The target is an AraC family transcriptional regulator from Bacteroidota.

Target sequence: MAPTIKNLPETLLIGKKVRMNFLNNRTQELWKSFMPRKKEILNSIGDDLYSVEVYDSLSYFDTFSPANEFDKWAAVKVEDGKSPPEDMEKLTIPSGLYAVFLFKGKASEAPAMYQYILGTWMPSSEYQLDHRPHFAVMGEKHKNNDPDSEEEFWIPIKSKSD

Starting minibinder sequence: MDQMEHQPMLYLVRQFIRKGGARDPRDKRELERLLERVAAAGPDDDRLIGELMELAARIIAEN

Structure prediction before any mutation:
Amino acid sequence: MAPTIKNLPETLLIGKKVRMNFLNNRTQELWKSFMPRKKEILNSIGDDLYSVEVYDSLSYFDTFSPANEFDKWAAVKVEDGKSPPEDMEKLTIPSGLYAVFLFKGKASEAPAMYQYILGTWMPSSEYQLDHRPHFAVMGEKHKNNDPDSEEEFWIPIKSKSD
Amino acid sequence: MDQMEHQPMLYLVRQFIRKGGARDPRDKRELERLLERVAAAGPDDDRLIGELMELAARIIAEN
């Protein structure tokens, strides 16, 4: 399915983060610690959950090692990032262009979508990866372990000619 | 719940293989076989994913 190209304005999130890699996967730990405390964030905008990956550089995608680390966030969108709850932090997603893919399916099908995005769609498009956060938006159509589950994959892009 | 944790893994391992990261043909065949098994099993098979990542790490360390 073709993505929607959107220009994201600067976006403020509050949440929790962990430093992890594929050899030390801390995703379950992160979400188990965040979800009971989500309601402590009083200035949230909507009910969407943001799953964010922040890489140190684009070289993460060029020089593979399972030991390469990145920051993983569980967060919600906020109007301002002042005074986050204890052990929570602000994340600012800078403004910029995103390719937005609607993913419908079970978690087991998500790796195939990302393989398509990076391996097929991006190379044949007018775009390349940009160094900004990658994220998924899990809204009201997100369902746990359900083939009808829907979420958005937001992939940071820039023009190849830029 | 969170479907992004393993999303670039298949792509990255495929690129590693394409760029000649596994110089030993036996390592290349083992990587390809595990990669296909992980792709078929999906992100819920943590043990199989772990085997793939450990093999990749071992091959990188040997280079």

Every structure and binding effect described here is a computational prediction, not a measurement.

Could Y11H with P43N boost the binder's affinity for the target?

Result: No, predicted binding falls sharply. In the starting binder, Tyr11 on helix 1 lies against the target's Gln115, Leu118 and Gly119, while loop residue Pro43 meets the target's Ala107, Ser108 and Pro111. Both replacements are more polar and may suit these surfaces poorly, but the variant has no reliable bound structure to inspect.

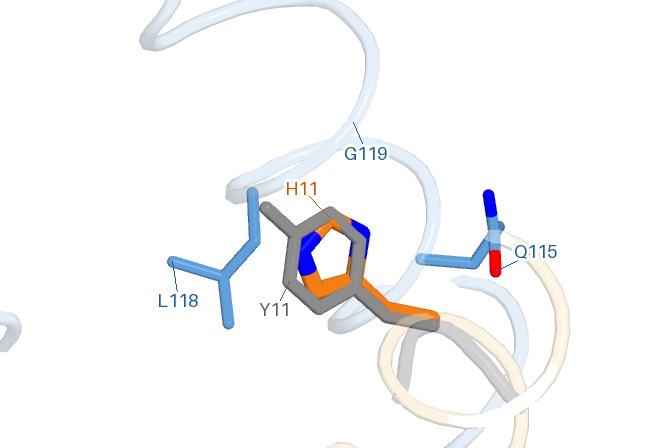
Y11H beside target Gln115, Leu118 and Gly119, with the old side chain gray, the new one orange and target residues blue. Dashes in these pictures mark polar contacts in a single prediction; the discussion ignores those that don't recur across predictions.

Does M1W with Y11A strengthen binding?

Result: No, modelled binding gets much weaker. The binder's first residue, Met1, rests on the target's Trp31, and tryptophan adds bulk there, while alanine removes the ring of binder Tyr11. No convincing binding position emerges, and either mutation could be responsible.

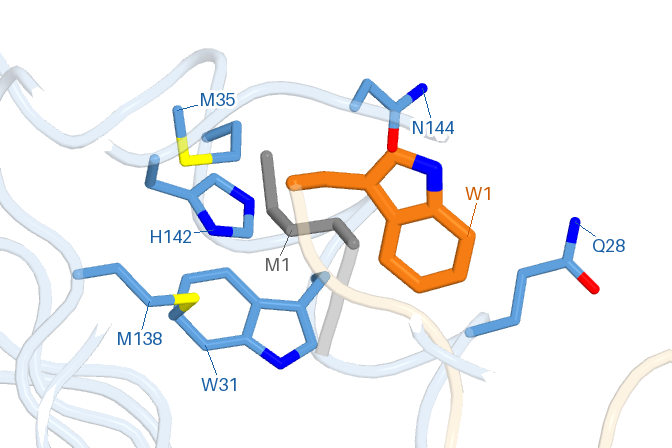
M1W, overlaid on the earlier pose, near target Trp31 and Met35.

Assuming a variant with E5N and Y11L were built, would it beat the best design so far?

Result: Probably not; it is predicted to fall far short, with no dependable placement. Binder Glu5, on helix 1, hydrogen-bonds to the target's Asn25 and Thr27, which the shorter asparagine may struggle to reach. Leucine keeps position 11 hydrophobic but lacks tyrosine's flat ring.

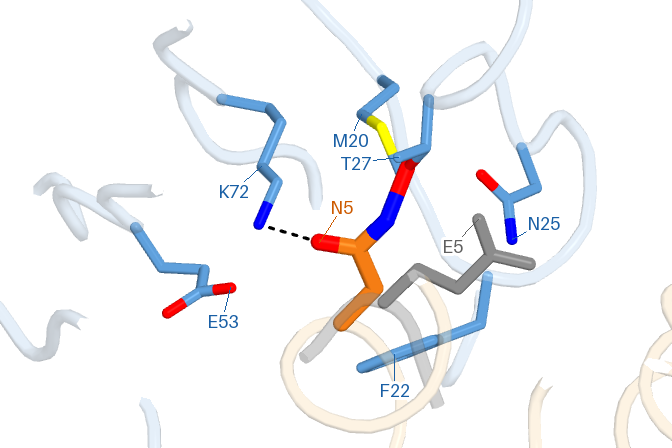
E5N near target Asn25, Thr27 and Glu53.

Is M53H with I60D good or bad news for binding?

Result: Very bad news, by prediction. On binder helix 3, Met53 nestles among the target's Phe22, Phe64 and Pro66, and Ile60 lies against its Phe64 and Ser65. Putting a polar ring and a charge on this largely oily patch may be why the variant finds no clear fit.

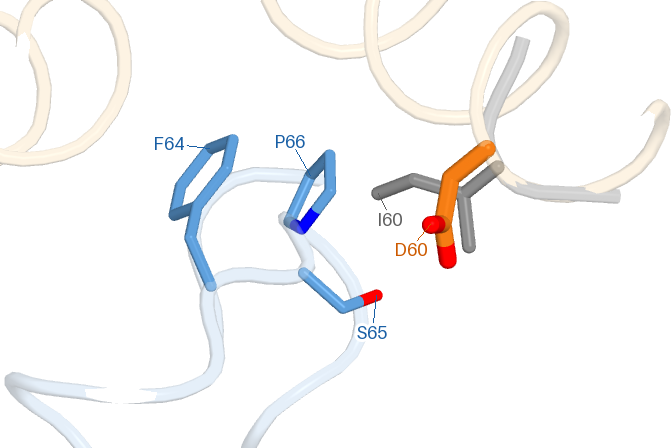
I60D, overlaid on the earlier pose, beside target Phe64, Ser65 and Pro66.

Suppose Q7W and M53V were introduced. What would happen to binding?

Result: It is expected to weaken. On binder helix 1, Gln7 sits against the target's Ala110 and Tyr114, whereas tryptophan only grazes its Tyr55 and Tyr114, so more bulk buys no better packing. The shorter Val53 keeps the target's Phe22 and Pro66 but trades Phe64 for Leu23.

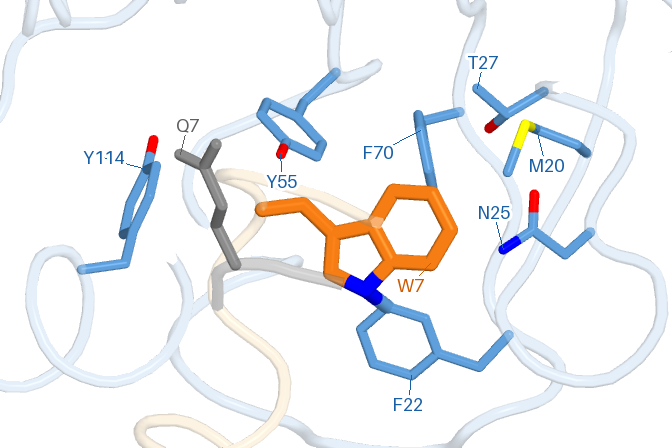
Q7W with target residues including Tyr55 and Tyr114.

Could L10M with I60L boost affinity?

Result: No, computed binding drops. Leu10 on binder helix 1 rests on the target's Pro111, which methionine merely brushes. Binder Leu60 keeps the target's Phe64 and Ser65, and binder Ala56 gains contact with that phenylalanine. Position 10 thus looks the likelier cause, though it is not tested alone.

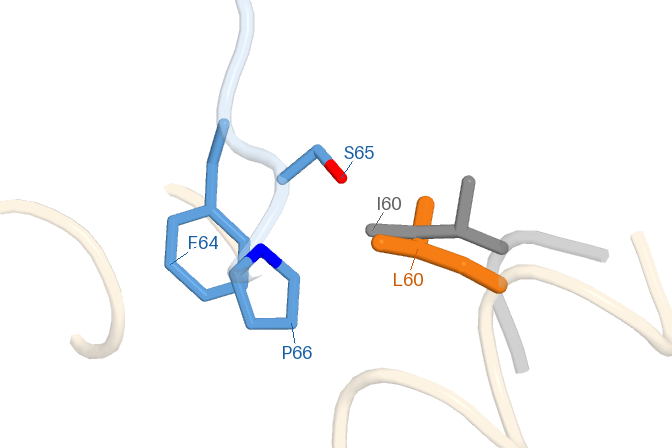
I60L beside target Phe64, Ser65 and Pro66.

Does M1V with M9E strengthen binding?

Result: No, predicted binding gets far weaker. Binder Val1 retains the target's Trp31 and adds Met35. On helix 1, Glu9 meets the target's Phe22 as methionine does, but holding a charge against an aromatic ring is probably costly. Binder Met53 also loses the target's Phe64.

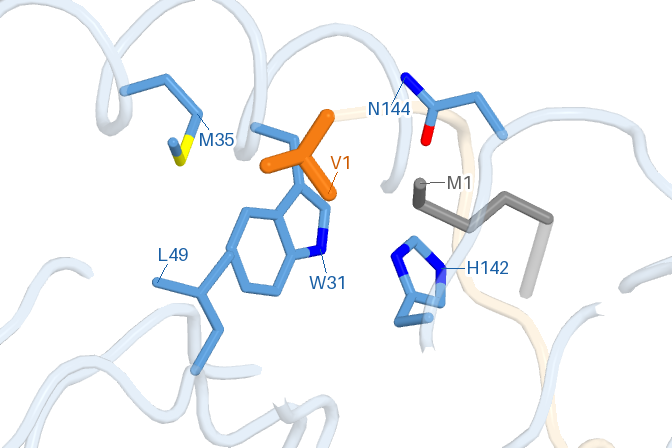
M1V near target Trp31 and Met35, with the old binder overlaid on the new pose.

Assuming a variant with F16I and A57V were built, would it beat the best design so far?

Result: Probably not; the prediction puts it far behind, without a settled binding position. Binder Phe16, on helix 1, leans on the target's Phe64, an aromatic pairing that isoleucine cannot reproduce. Ala57 on helix 3 just skims the target's Pro66. Both replacements branch near the backbone, which helices tend to disfavor.

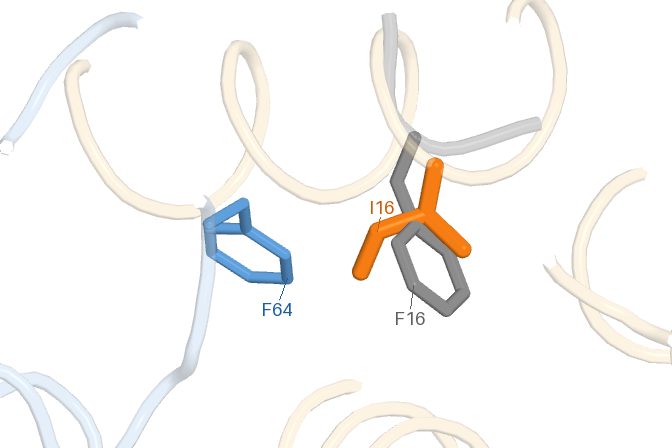
F16I, overlaid on the earlier pose, beside target Phe64.

Is Y11A with A57D good or bad news for binding?

Result: Very bad news in the modelling, which yields no trustworthy complex. The binder again loses the ring that covers the target's Gln115 and Leu118, and it gains a charge near the target's Pro66. Two large losses sharing Y11A suggest that the tyrosine matters.

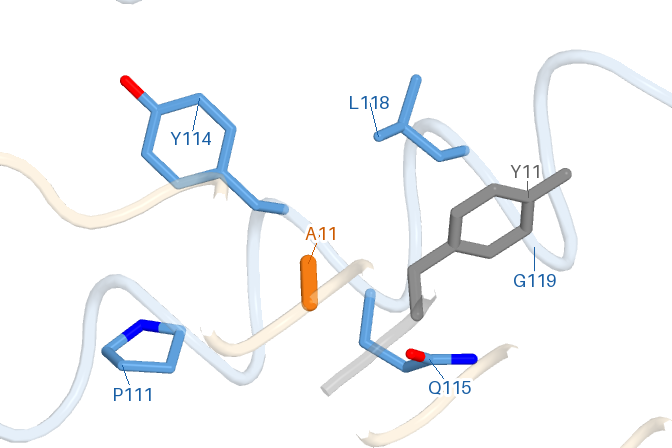
Y11A beside target Tyr114, Gln115 and Leu118.

Suppose E5R and H6F were introduced. What would happen to binding?

Result: It is predicted to improve, and both mutations are carried forward. Binder Arg5 gives up hydrogen bonds to the target's Asn25 and Thr27, instead lying against its Met20, Phe22 and Phe70 and making a backbone hydrogen bond with Glu53. Next door, binder His6 only brushes the target, and Phe6 makes no lasting contact.

Elsewhere, binder Gln3 gains the target's Phe153 and Met4 its Ser51, while Met1 leaves its Trp31 and Tyr11 loses Gly119 and the backbone bond with Gln115. Arginine's long stem may suit the hydrophobic patch, but neither mutation can take sole credit.

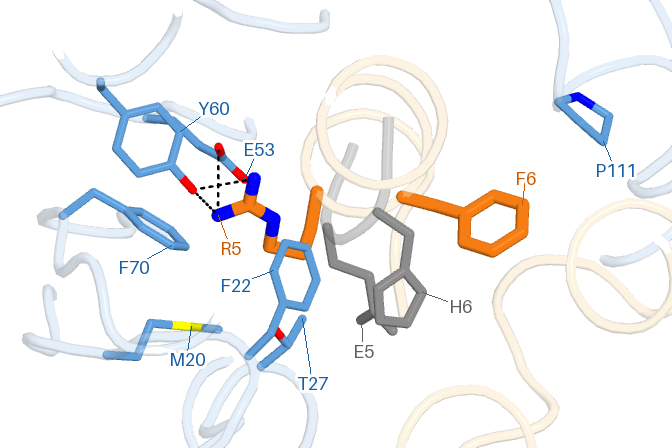
E5R and H6F with target Met20, Phe22, Glu53 and Phe70.

Could R5Q with Y11D boost the affinity of this new design?

Result: No, predicted binding drops steeply, and the binder's placement becomes uncertain. Glutamine has less reach than Arg5 toward the target's Met20, Phe22 and Phe70. Aspartate puts a small, charged group where binder Tyr11 covers the target's Tyr114, Gln115 and Leu118, probably a poor match.

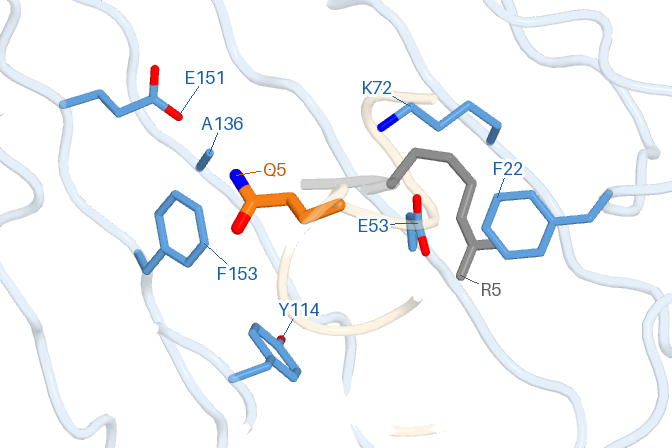
R5Q, overlaid on the earlier pose, near target Phe22 and Glu53.

Does M9Y with F16V strengthen binding?

Result: No, computed binding is much weaker, with no reliable bound arrangement. Flexible binder Met9 fits against the target's Phe22, where a rigid tyrosine may be awkward. Valine at position 16 removes the ring that meets the target's Phe64.

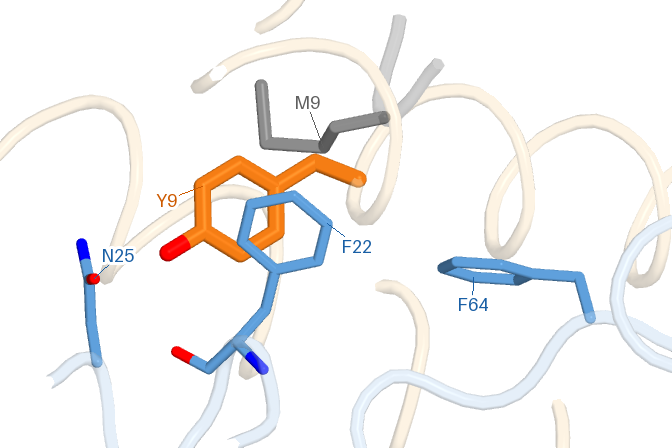
M9Y, overlaid on the earlier pose, near target Phe22, Asn25 and Phe64.

Assuming a variant with Q3V and L10M were built, would it beat the best design so far?

Result: Probably not; it is expected to fall short. Early in helix 1, binder Gln3 touches the target's Phe103, Glu151 and Phe153; valine keeps only Phe153 and adds Ala107. Binder Met4 loses Phe153, and Met10 again makes scant contact with the target's Pro111. Looser packing at either site could explain the decline.

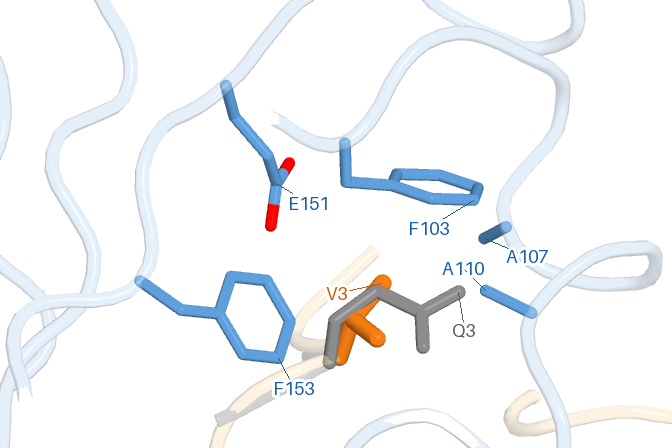
Q3V among target Phe103, Ala107, Glu151 and Phe153.

Is Q7G with M53Q good or bad news for binding?

Result: Very bad news for predicted binding, and no clear fit is found. Binder Gln7 now hydrogen-bonds to the target's backbone at Ala110 and Met113. Glycine removes that side chain and may loosen the helix, while Gln53 brings an amide to the target's oily Phe22, Phe64 and Pro66.

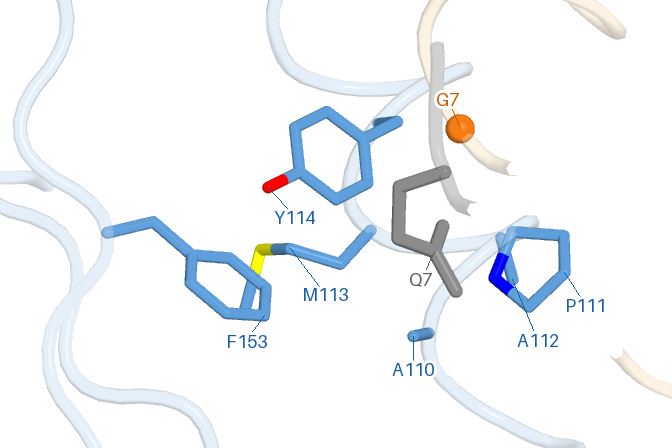
Q7G beside target Ala110, Met113 and Tyr114.

Suppose F16L and E54N were introduced. What would happen to binding?

Result: It would weaken, according to the prediction. Unlike phenylalanine, binder Leu16 hardly reaches the target's Phe64, and binder Ala56 loses that contact too. Position 54 on helix 3 only skims the target's Leu23 either way, so the missing ring is the more plausible cause.

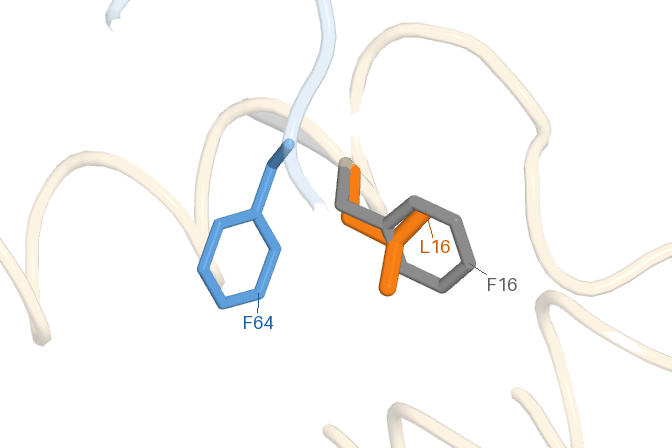
F16L beside target Phe64.

Could Y11M with Q15N boost affinity?

Result: No, modelled binding falls greatly, leaving no credible placement. Binder Gln15, a helical turn from Tyr11, has only a glancing contact with the target's Gln115. Suspicion therefore falls on methionine, which may be unable to replace a broad ring against the target's Tyr114 and Leu118.

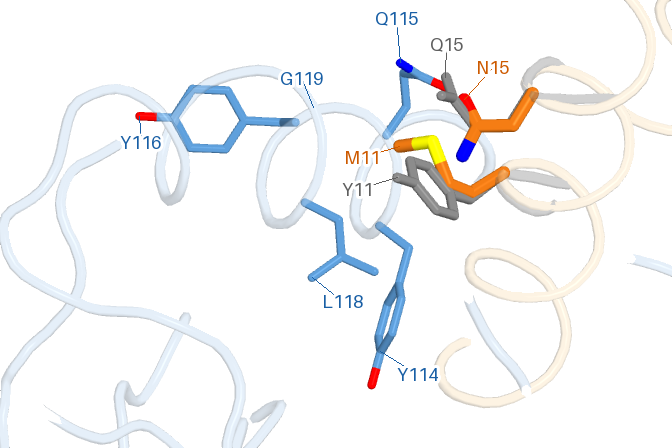
Y11M and Q15N, overlaid on the earlier pose, near target Tyr114, Gln115 and Leu118.

Does M4F with A39G strengthen binding?

Result: No, predicted binding gets weaker, and the binder shifts. Its Met4, on helix 1, occupies a pocket that includes the target's Tyr114, His134, Phe135, Ala136 and Phe153. Phenylalanine, perhaps too rigid to fit, lies instead against the target's Met20, Thr27, Glu53 and Lys72. On binder helix 2, Gly39 loses alanine's contact with the target's Pro111.

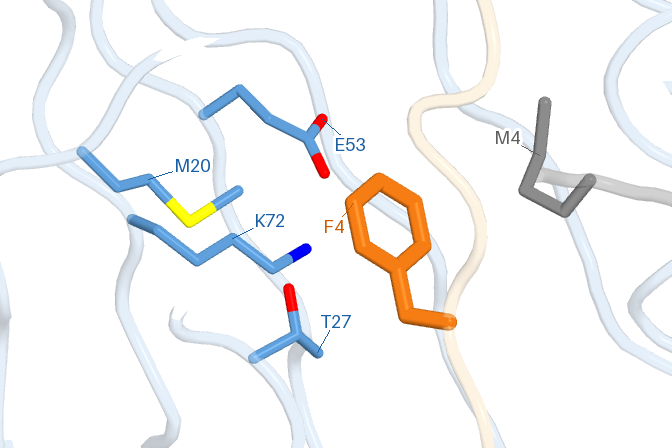
M4F near target Met20, Thr27, Glu53 and Lys72, with the old binder overlaid on the new pose.

Assuming a variant with R5E and A61R were built, would it beat the best design so far?

Result: Most likely, yes; the predicted gain is large, and both mutations are kept. The restored binder Glu5 again hydrogen-bonds to the target's Asn25 and Thr27 and touches Met20, despite the like charge of target Glu53 nearby. Binder Asp2 gains the target's Thr27 and Ala56 its Pro66, while Ile60 loses its Phe64. Position 61 on helix 3 has no stable target contact before or after, so the contacts do not fully explain a gain this large.

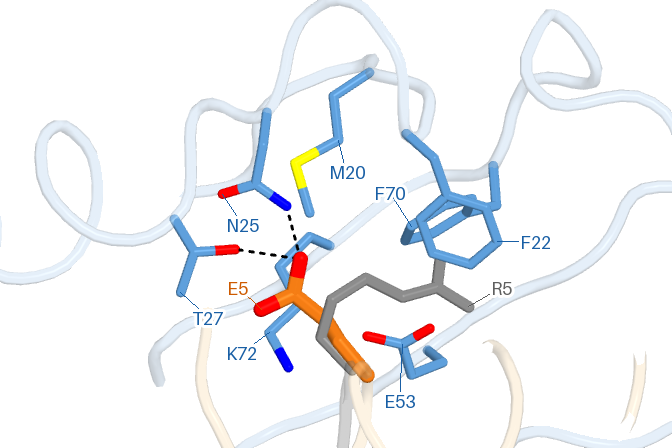
R5E among target Met20, Asn25, Thr27 and Glu53.

This is the best design overall, differing from the start only by H6F and A61R: MDQMEFQPMLYLVRQFIRKGGARDPRDKRELERLLERVAAAGPDDDRLIGELMELAARIIREN

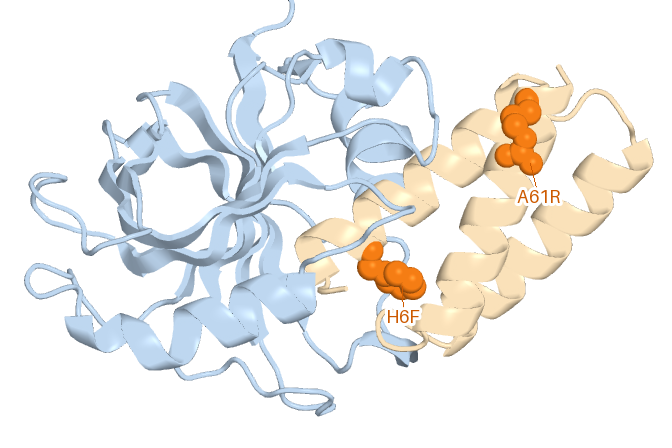
The final complex, with the target pale blue, the binder pale orange and side chains that differ from the start as orange spheres.

What, then, does this target want? Because mutations come in pairs, preferences at single positions are inferences. Along binder helix 1, the predictions favor flexible Met4 in the pocket by the target's Phe135, Gln7 bonding to the target's backbone, and Tyr11 against its Tyr114 and Leu118. Binder Asp2 and Glu5 supply polar links, a salt bridge to the target's Lys72 and hydrogen bonds to its Asn25 and Thr27, respectively. The target's Phe22, Phe64 and Pro66 call for hydrophobic partners, notably binder Met9, Met53 and an aromatic Phe16. Binder Phe6 and Arg61 are favored together, for reasons the contacts do not reveal.

The predictions disfavor designs that replace the binder's Tyr11 or Phe16, put bulky rings at positions 4, 7 or 9, exchange Leu10 for methionine, or bring polar or charged groups to positions 9, 53 and 60.